Reading a nanobody interface one mutation at a time: the UPF0033 domain-containing protein

The target is a bacterial UPF0033 domain-containing protein, and the starting binder is a nanobody.

Target sequence: MSQRHVLDCHRLLCPLPVIRVQDRVAQLAPGDELEAVCTDSGALSDIPAWCRLNGHQVLETRENDGEYVVVLRVGGDPA

Starting binder sequence: EVQLVESGGGLVQAGGSLRLSCVASGITISDHFMAWYRQPPGNERDWVATIHRHMPHYADSVKGRFTVSRDNAKNTLYLQMNSLEPEDTATYYCWDYDNDIWGQGTLVTVSS

The two are predicted to dock like this:
């Protein structure tokens, strides 16, 4: 059964949110989900771009009052 | 009381090497998400390198030339800088994300 994990990325400026996501995803299994909560609007561009390059699926993006959230599902092997 | 102190900056010729140190006091930095930033004269602060646990990451402009490391026994973060170029001239800052603390910086000047 897949699990959704929450990752605190508050106060990280580009490119650190995507780096923190990379490191966390390396600890997860295919099918697991990661919700990255960021305060840098660049995360809405950078994290999905990283996901496309590495075979992970973006499930959702949200934006509310200075928070920018990307939810991804960990893929198998990179494409 | 709680502080990060960078050292090791100075004047060096292009192609030279320097090792920067960031000594933490009042806090323990083991397993923290730590970073090096630099601010070139007249420019914004740029990310250089990050280390979390055993996972280092580098900006493309320094990859292969710089190495970040941490000595938990000395509570110290290092930046080994090799093959320095004039474009590396900047004030270098140490940052502890977990505590949101910056050092005051150490100036590196690379001359041709």
């Amino acid at each position: 059964m897949s699990q959704r994990h929450v990752l605190d990325c508050h106060r990280l400026l580009c490119p650190l949110p995507v780096i923190r996501v990379q490191d966390r995803v390396a600890q997860l299994a295919p099918g697991d989900e990661l919700e990255a909560v960021c305060t840098d609007s660049g995360a809405l561009s950078d994290i999905p771009a990283w996901c496309r390059l590495n075979g992970h699926q973006v499930l959702e993006t949200r934006e509310n009052d200075g928070e920018y959230v990307v939810v991804l599902r960990v893929g198998g092997d990179p494409a | 009381e709680v502080q990060l102190v960078e050292s090791g900056g100075g004047l060096v010729q292009a192609g030279g090497s320097l090792r920067l140190s960031c000594v933490a006091s009042g806090i323990t930095i083991s397993d923290h998400f730590m970073a090096w930033y630099r601010q070139p004269p007249g420019n914004e602060r740029d990310w250089v390198a990050t280390i979390h646990r055993h996972m280092p990451h580098y900006a493309d402009s320094v990859k292969g030339r710089f190495t970040v490391s941490r000595d938990n026994a000395k509570n110290t973060l290092y930046l080994q800088m090799n093959s320095l170029e004039p474009e590396d001239t900047a004030t270098y800052y140490c940052w502890d994300y977990d505590n949101d603390i910056w050092g005051q910086g150490t100036l590196v000047t690379v001359s041709s």

Nothing here was measured in a lab: the structures, and every call on whether a change helped or hurt, were computed by a structure prediction model.

1. The first mutation was Y97W, in the binder's third CDR loop, counting residues straight along the chain rather than by an antibody scheme. Tyr97 packed against target Arg11 and Leu12. Its side chain hydrogen-bonded to the backbone of target Asp8 and His10, and its own backbone hydrogen-bonded to Arg11. The modeled complex suggested that Y97W, versus the template, did not really change binding to the target, so the starting design stayed the template. Trp97 kept the bonds to His10 and Arg11 but lost the one to Asp8, while its packing spread to Asp8 and Arg20. The binder's Phe33 also reached target Leu12. Perhaps the wider packing of a larger ring made up for the lost hydrogen bond.

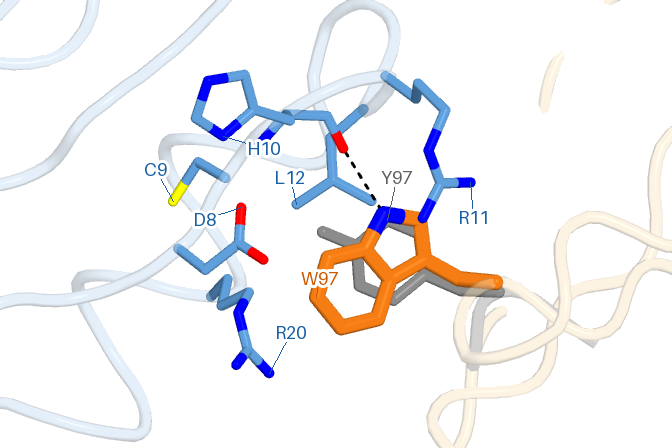
Close-up of Y97W, with the old side chain in gray, the new one in orange and target residues Asp8, Cys9, His10, Arg11, Leu12 and Arg20 in blue. Here and below, any dashes link polar atoms that lie close in one sampled model; a bond that most other predictions lack is treated as absent in the text.

2. The next round stayed at this position with Y97I, made from the same template. The residue being replaced was again Tyr97, with its packing on target Arg11 and Leu12 and its hydrogen bonds along the Asp8 to Arg11 stretch. Binding-wise, the Y97I variant was predicted to be badly impaired, and the template was kept. The model could not place the variant with any confidence, so there were no new contacts to read. A likely reason is that isoleucine has neither an aromatic ring nor a polar group to replace what tyrosine offered.

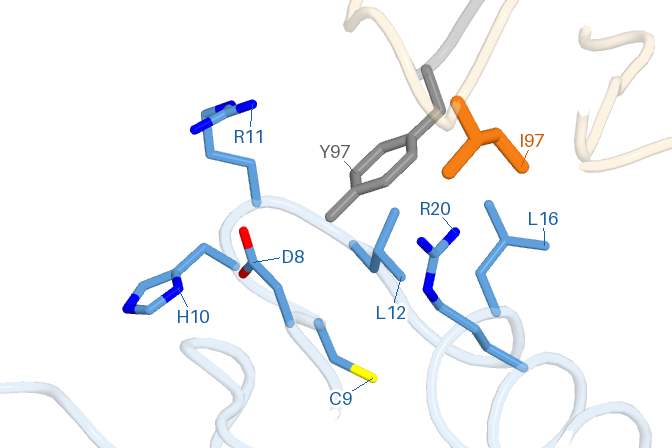
Close-up of Y97I, with target residues Asp8, Cys9, His10, Arg11, Leu12, Leu16 and Arg20.

3. Attention moved to the second CDR loop, with H52E. His52 sat at the edge of the interface, making only marginal contact with target Asp23. One would expect the H52E variant, compared with the template, to bind the target more tightly, and it became the new template. Glu52 formed a salt bridge with Arg20 on the target's helix, though it also sat near Asp23, which carries the same negative charge. The inference is that the attraction to Arg20 outweighed the repulsion from Asp23.

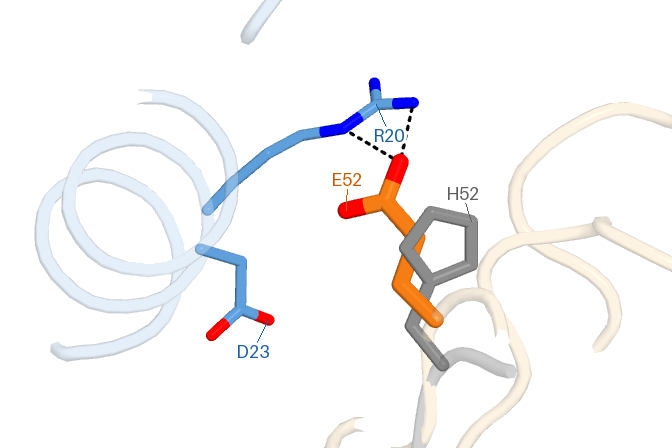
Close-up of H52E, with target residues Arg20 and Asp23.

4. Y97W came round again, this time with Glu52 in place. In this template Tyr97 packed on target His10, Arg11, Leu12 and Arg20, its side chain hydrogen-bonded to the backbone of Asp8 and His10, and its backbone bonded to Arg11. Probably, Y97W left the binder binding the target more tightly, and Trp97 was carried forward. The tryptophan packed on Asp8, Arg11, Leu12 and Arg20 and kept the bonds to His10 and Arg11. Those are the contacts it made in round 1, so they don't explain why the predicted gain appeared only alongside Glu52.

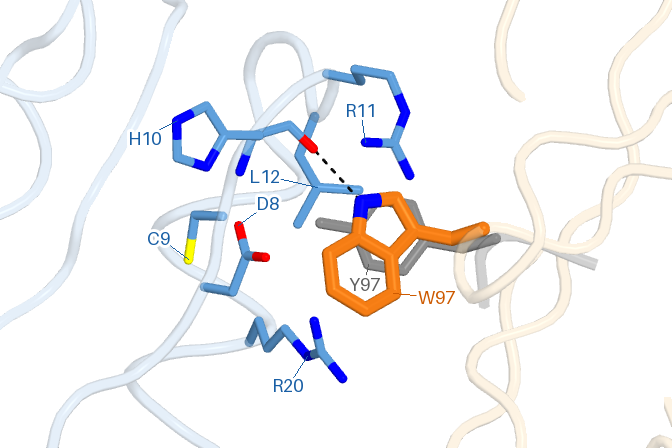
Close-up of Y97W, made with Glu52 present, with target residues Asp8, Cys9, His10, Arg11, Leu12 and Arg20.

5. The fifth round tried T50M, also in the second CDR loop. Thr50 packed against target Leu16, a greasy residue on the helix. Relative to the template, T50M was predicted to strengthen the association with the target, and Met50 joined the template. The contact list itself did not change: Met50 packed on Leu16 just as the threonine had. Methionine is longer and more hydrophobic, so it probably suits a leucine neighbor better.

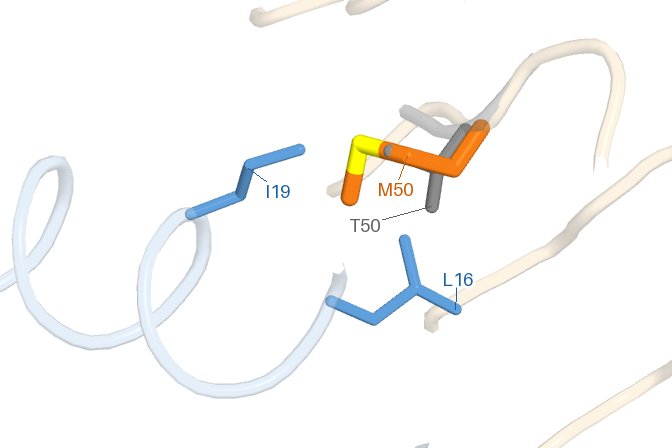
Close-up of T50M, with target residues Leu16 and Ile19.

6. D100A took us back to the third CDR loop. Asp100 packed on target Arg11 and formed a salt bridge with it. The modeled complex suggested that D100A, versus the template, greatly loosened binding to the target, so Asp100 stayed. Ala100 kept no more than a glancing contact with Arg11. The plain reading is that the negative charge mattered, since alanine is small and uncharged and cannot pair with an arginine.

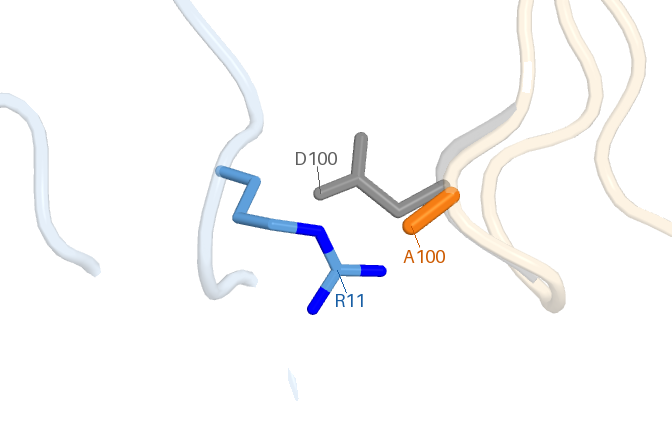
Close-up of D100A, with target residue Arg11.

7. The next mutation was W97R. Trp97 packed on target Asp8, Arg11, Leu12 and Arg20, with its side chain bonded to the backbone of His10 and its own backbone bonded to Arg11. Binding-wise, the W97R variant was predicted to be severely impaired, and the template did not change. No trustworthy placement came out of the model, so the arginine's own contacts are unknown. Arginine gives up the aromatic ring, and it also brings a positive charge close to two target arginines, which probably did not help.

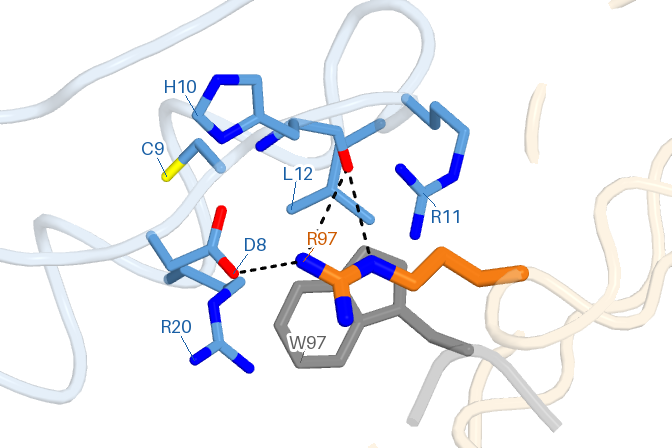
Close-up of W97R, with target residues Asp8, Cys9, His10, Arg11, Leu12 and Arg20.

8. W97V followed, replacing the same tryptophan and putting the same packing and hydrogen bonds at stake. One would expect the W97V variant, compared with the template, to bind the target much more weakly, and Trp97 was retained. Once more the model gave no reliable pose. Valine is hydrophobic but small and not aromatic, so it presumably could not cover the surface that tryptophan covered.

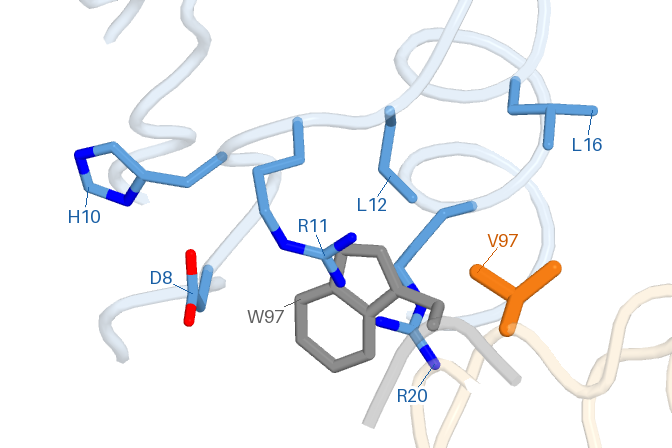
Close-up of W97V, with target residues Asp8, His10, Arg11, Leu12, Leu16 and Arg20.

9. Then came H57G, in the second CDR loop. His57 packed on target Ile19 and Asp23, both on the helix, and hydrogen-bonded to Asp23. Probably, H57G left the binder binding the target far less tightly, and His57 was kept. Gly57 held no lasting contact with the target. Tyr37, in the binder's framework, did pick up packing on target Leu16, but that evidently did not compensate. With no side chain, glycine could supply neither the packing nor the side-chain hydrogen bond.

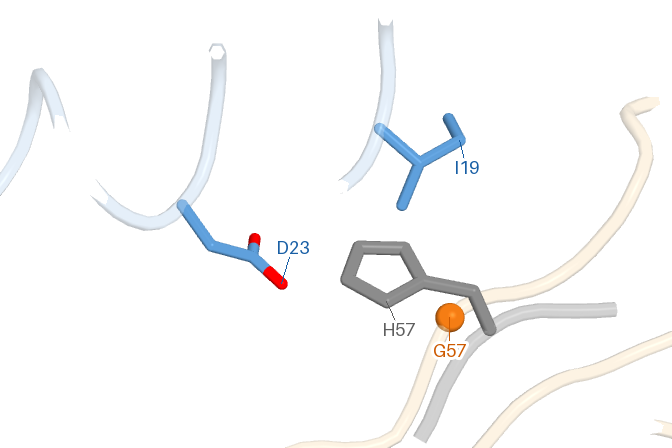
Close-up of H57G, with target residues Ile19 and Asp23.

10. Round 10 turned to the first CDR loop with F33L. Phe33 packed on target Leu12, Leu16 and Arg20, bridging the loop and the helix. Relative to the template, F33L was predicted to weaken the association with the target, by a clear but not drastic margin, and Phe33 stayed. Leu33 still packed on Leu12 and Arg20 but let go of Leu16, while the binder's Tyr37 gained a contact with target Leu13. Leucine is hydrophobic yet smaller than phenylalanine, so it likely filled the site less well.

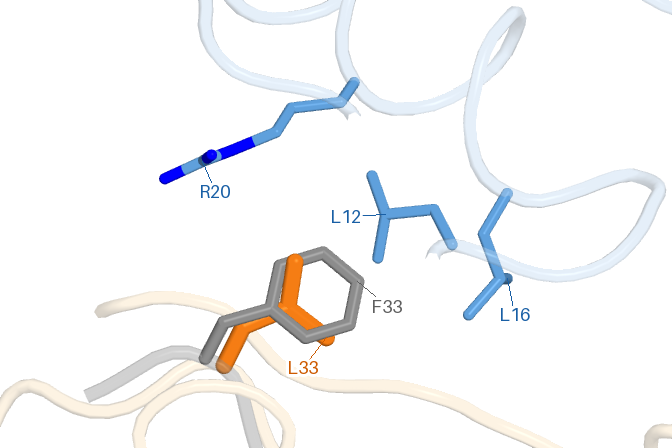
Close-up of F33L, with target residues Leu12, Leu16 and Arg20.

11. Position 97 returned with W97Q. The tryptophan still packed on target Asp8, Arg11, Leu12 and Arg20 and held its hydrogen bonds to His10 and Arg11. The modeled complex suggested that W97Q, versus the template, loosened binding to the target by a wide margin, so the template was unchanged. The variant's position at the interface was too uncertain to interpret. Glutamine can hydrogen-bond, but it has no ring to pack, and that is the probable shortfall.

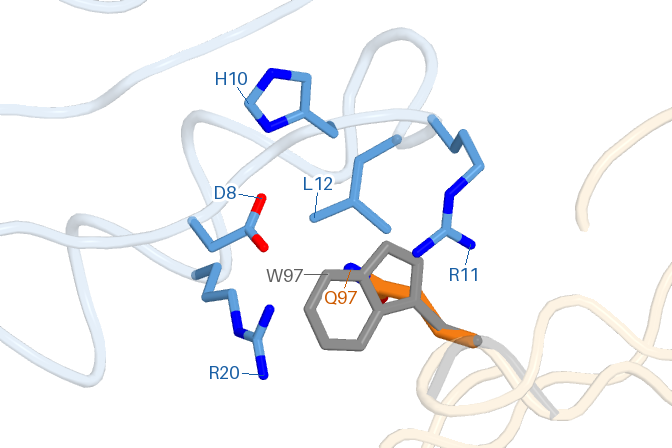
Close-up of W97Q, with the variant laid onto the earlier design's pose and target residues Asp8, His10, Arg11, Leu12 and Arg20.

12. F33H was next, again replacing the phenylalanine that packed on target Leu12, Leu16 and Arg20. Binding-wise, the F33H variant was predicted to be heavily impaired, and Phe33 remained in the template. The model offered no dependable pose. Histidine is aromatic too, but it is smaller and more polar, which probably sits badly beside two leucines.

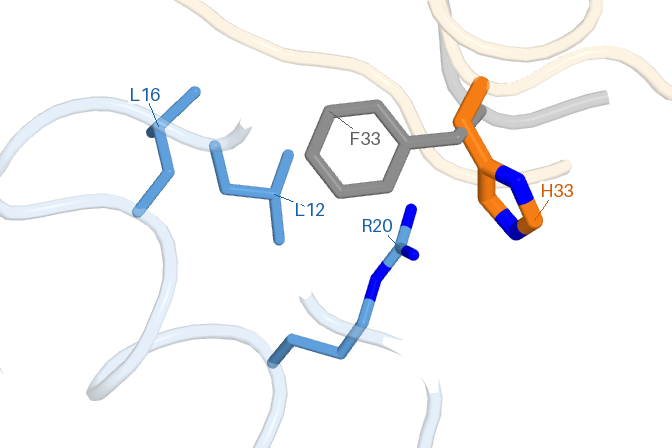
Close-up of F33H, with target residues Leu12, Leu16 and Arg20.

13. M50K revisited the second CDR loop, where Met50 packed on target Leu16. One would expect the M50K variant, compared with the template, to bind the target far more weakly, and Met50 was kept. The variant could not be positioned with any certainty. Lysine is also a long side chain, so length alone was evidently not enough. Its positive charge is the likely problem next to a leucine, with target Arg20 also in this region.

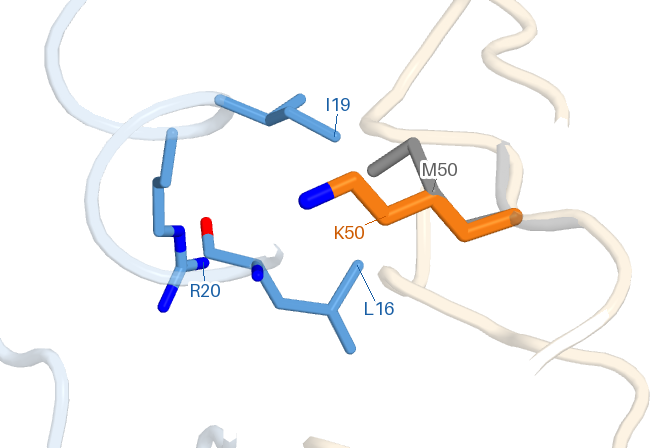
Close-up of M50K, with the variant laid onto the earlier design's pose and target residues Leu16, Ile19 and Arg20.

14. In M55S, the residue replaced was Met55, also in the second CDR loop. In the starting design it had packed on target Asp23, but in the current template it only grazed that residue. Probably, M55S left the binder binding the target about as tightly as before, and the template kept its methionine. Ser55 formed a hydrogen bond with Asp23. Since the methionine had contributed little contact, there was little to lose, and the new bond seems to have added little.

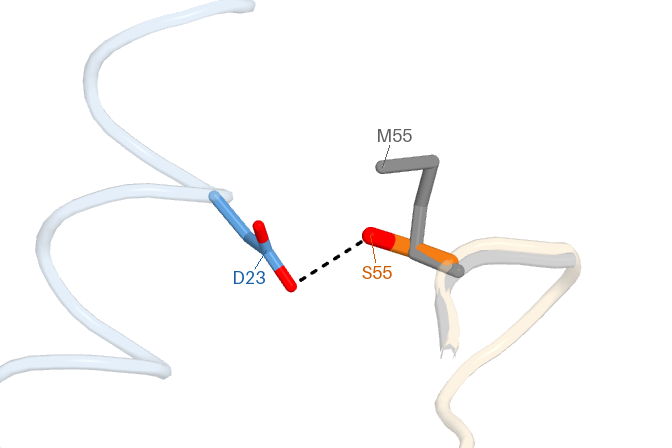
Close-up of M55S, with target residue Asp23.

15. W97Y put the original tyrosine back, now alongside Glu52 and Met50. Trp97 was packing on target Asp8, Arg11, Leu12 and Arg20, with bonds to His10 and Arg11. Relative to the template, W97Y was predicted to weaken the association with the target, though not drastically, and Trp97 stayed. Tyr97 regained the bond to the Asp8 backbone and kept those to His10 and Arg11, and it packed on His10, Arg11, Leu12 and Arg20. The hydrogen bond it recovered apparently did not make up for the larger ring.

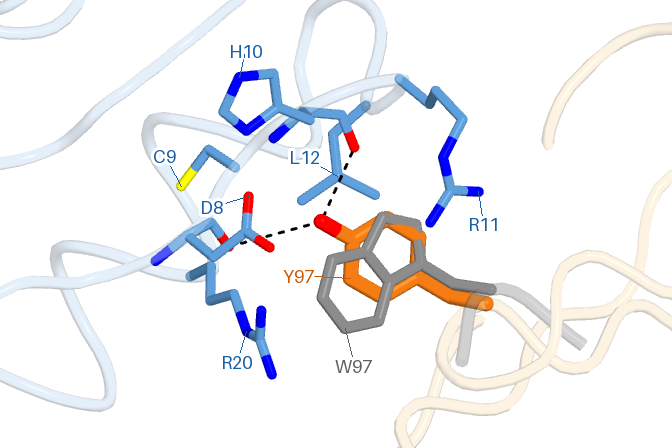
Close-up of W97Y, with target residues Asp8, Cys9, His10, Arg11, Leu12 and Arg20.

16. F33M swapped the phenylalanine, with its packing on target Leu12, Leu16 and Arg20, for a flexible hydrophobic chain. The modeled complex suggested that F33M, versus the template, loosened binding to the target, again to a moderate degree, and Phe33 held its place. Met33 packed only on Leu12, losing Leu16 and Arg20. Methionine keeps the hydrophobic character but not the aromatic ring, which probably accounts for the narrower contact.

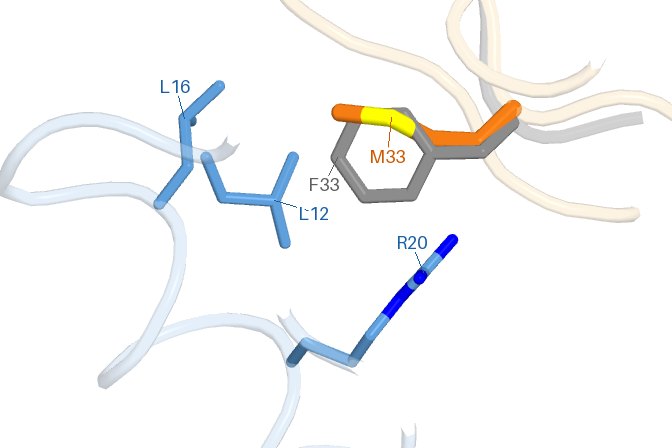
Close-up of F33M, with target residues Leu12, Leu16 and Arg20.

17. F33Y was the gentlest change at this position on paper: the same ring, plus a hydroxyl. Phe33 was packing on target Leu12, Leu16 and Arg20. Binding-wise, the F33Y variant was predicted to be strongly impaired, and the template stood. Yet Tyr33 packed on the same three residues, and the binder's Tyr37 even gained target Leu13. The contacts therefore don't explain the drop. The added polar group is the obvious suspect, but no more than that.

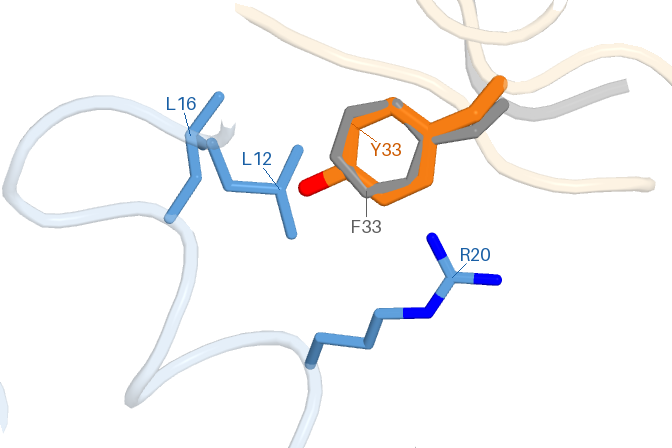
Close-up of F33Y, with target residues Leu12, Leu16 and Arg20.

18. E52Y tested the second CDR loop where Glu52 held its salt bridge to target Arg20, with like-charged Asp23 nearby. One would expect the E52Y variant, compared with the template, to bind the target much more weakly, so Glu52 was retained. The model did not commit to a pose. Tyrosine relieves the clash of charge with Asp23 but cannot form the salt bridge, which suggests that the bridge was worth more.

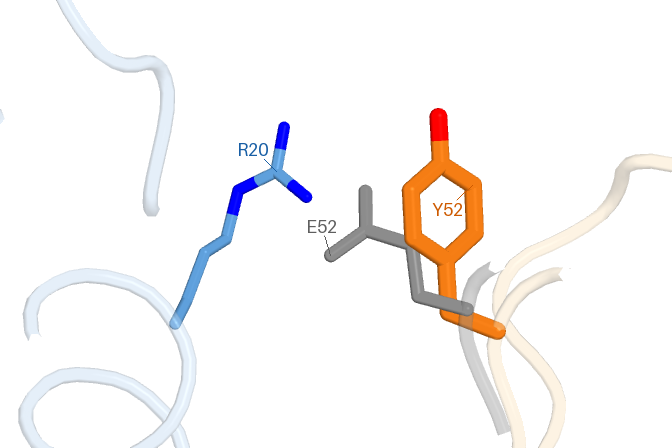
Close-up of E52Y, with target residue Arg20.

19. W95L changed the other tryptophan of the third CDR loop. Trp95 packed on target Arg11 and Leu12. Probably, W95L left the binder binding the target far less tightly, and Trp95 stayed in the template. The variant's pose was too doubtful to read contacts from. Leucine is hydrophobic but smaller and lacks the aromatic ring, so it likely covered less of this surface.

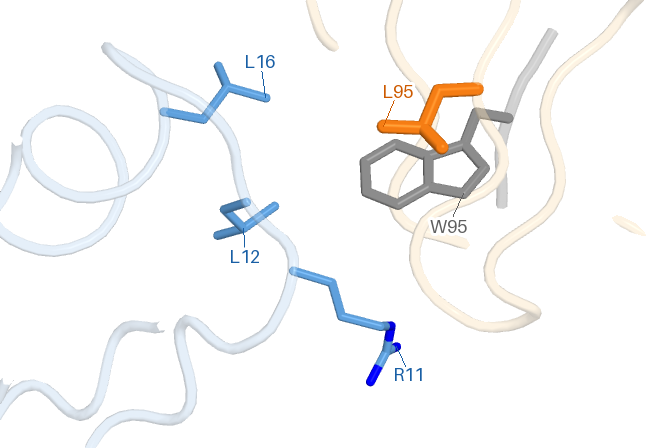
Close-up of W95L, with target residues Arg11, Leu12 and Leu16.

The best design overall was therefore the template from round 5, the starting nanobody with H52E/T50M/Y97W. Its interface was modeled with confidence, and it was predicted to bind far better than the start.

Final binder sequence: EVQLVESGGGLVQAGGSLRLSCVASGITISDHFMAWYRQPPGNERDWVAMIERHMPHYADSVKGRFTVSRDNAKNTLYLQMNSLEPEDTATYYCWDWDNDIWGQGTLVTVSS

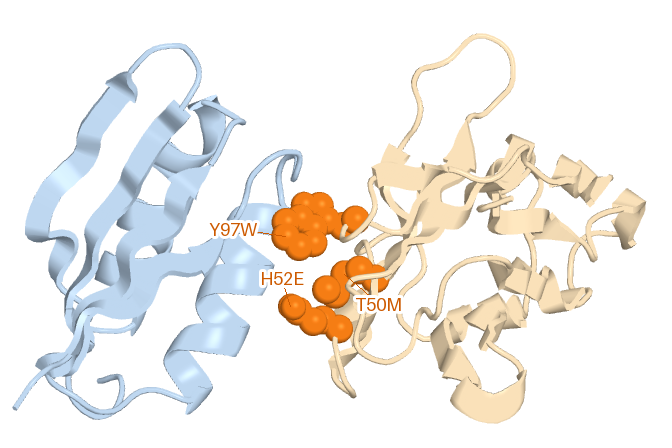
The whole final complex, with the target in pale blue, the binder in pale orange and the side chains that differ from the start as orange spheres.

So what does this target want from a binder? The predictions favor large aromatic side chains facing its Arg11, Leu12 and Arg20. At position 97, tryptophan was the best choice once Glu52 was present. Tyrosine was level with it in the starting design and moderately behind later, whereas isoleucine, valine, glutamine and arginine all failed badly. Position 95 also favored tryptophan, though only leucine was tried against it.

Position 33 calls for phenylalanine, against target Leu12, Leu16 and Arg20. Leucine and methionine cost something, while histidine and tyrosine cost much more, so a polar aromatic is best avoided there. Position 50 favors an uncharged, hydrophobic chain beside Leu16: methionine was preferred to threonine, and lysine did badly.

Charge matters at two places. Glutamate at 52 can pair with target Arg20 and outperformed both histidine and tyrosine, despite its closeness to Asp23. Aspartate at 100 can pair with Arg11, and removing that charge was costly. At 57, histidine both packs on Ile19 and bonds to Asp23, and glycine, the only alternative tried, lost both.

Position 55 looks forgiving, since methionine and serine came out level. Trp47 packs on target Pro15, Leu16 and Ile19 but was never mutated, so its importance remains a guess. In short, the predictions favor keeping the aromatic residues at 33, 95 and 97, placing acids opposite the target's arginines, and keeping positive charge away from positions 50 and 97.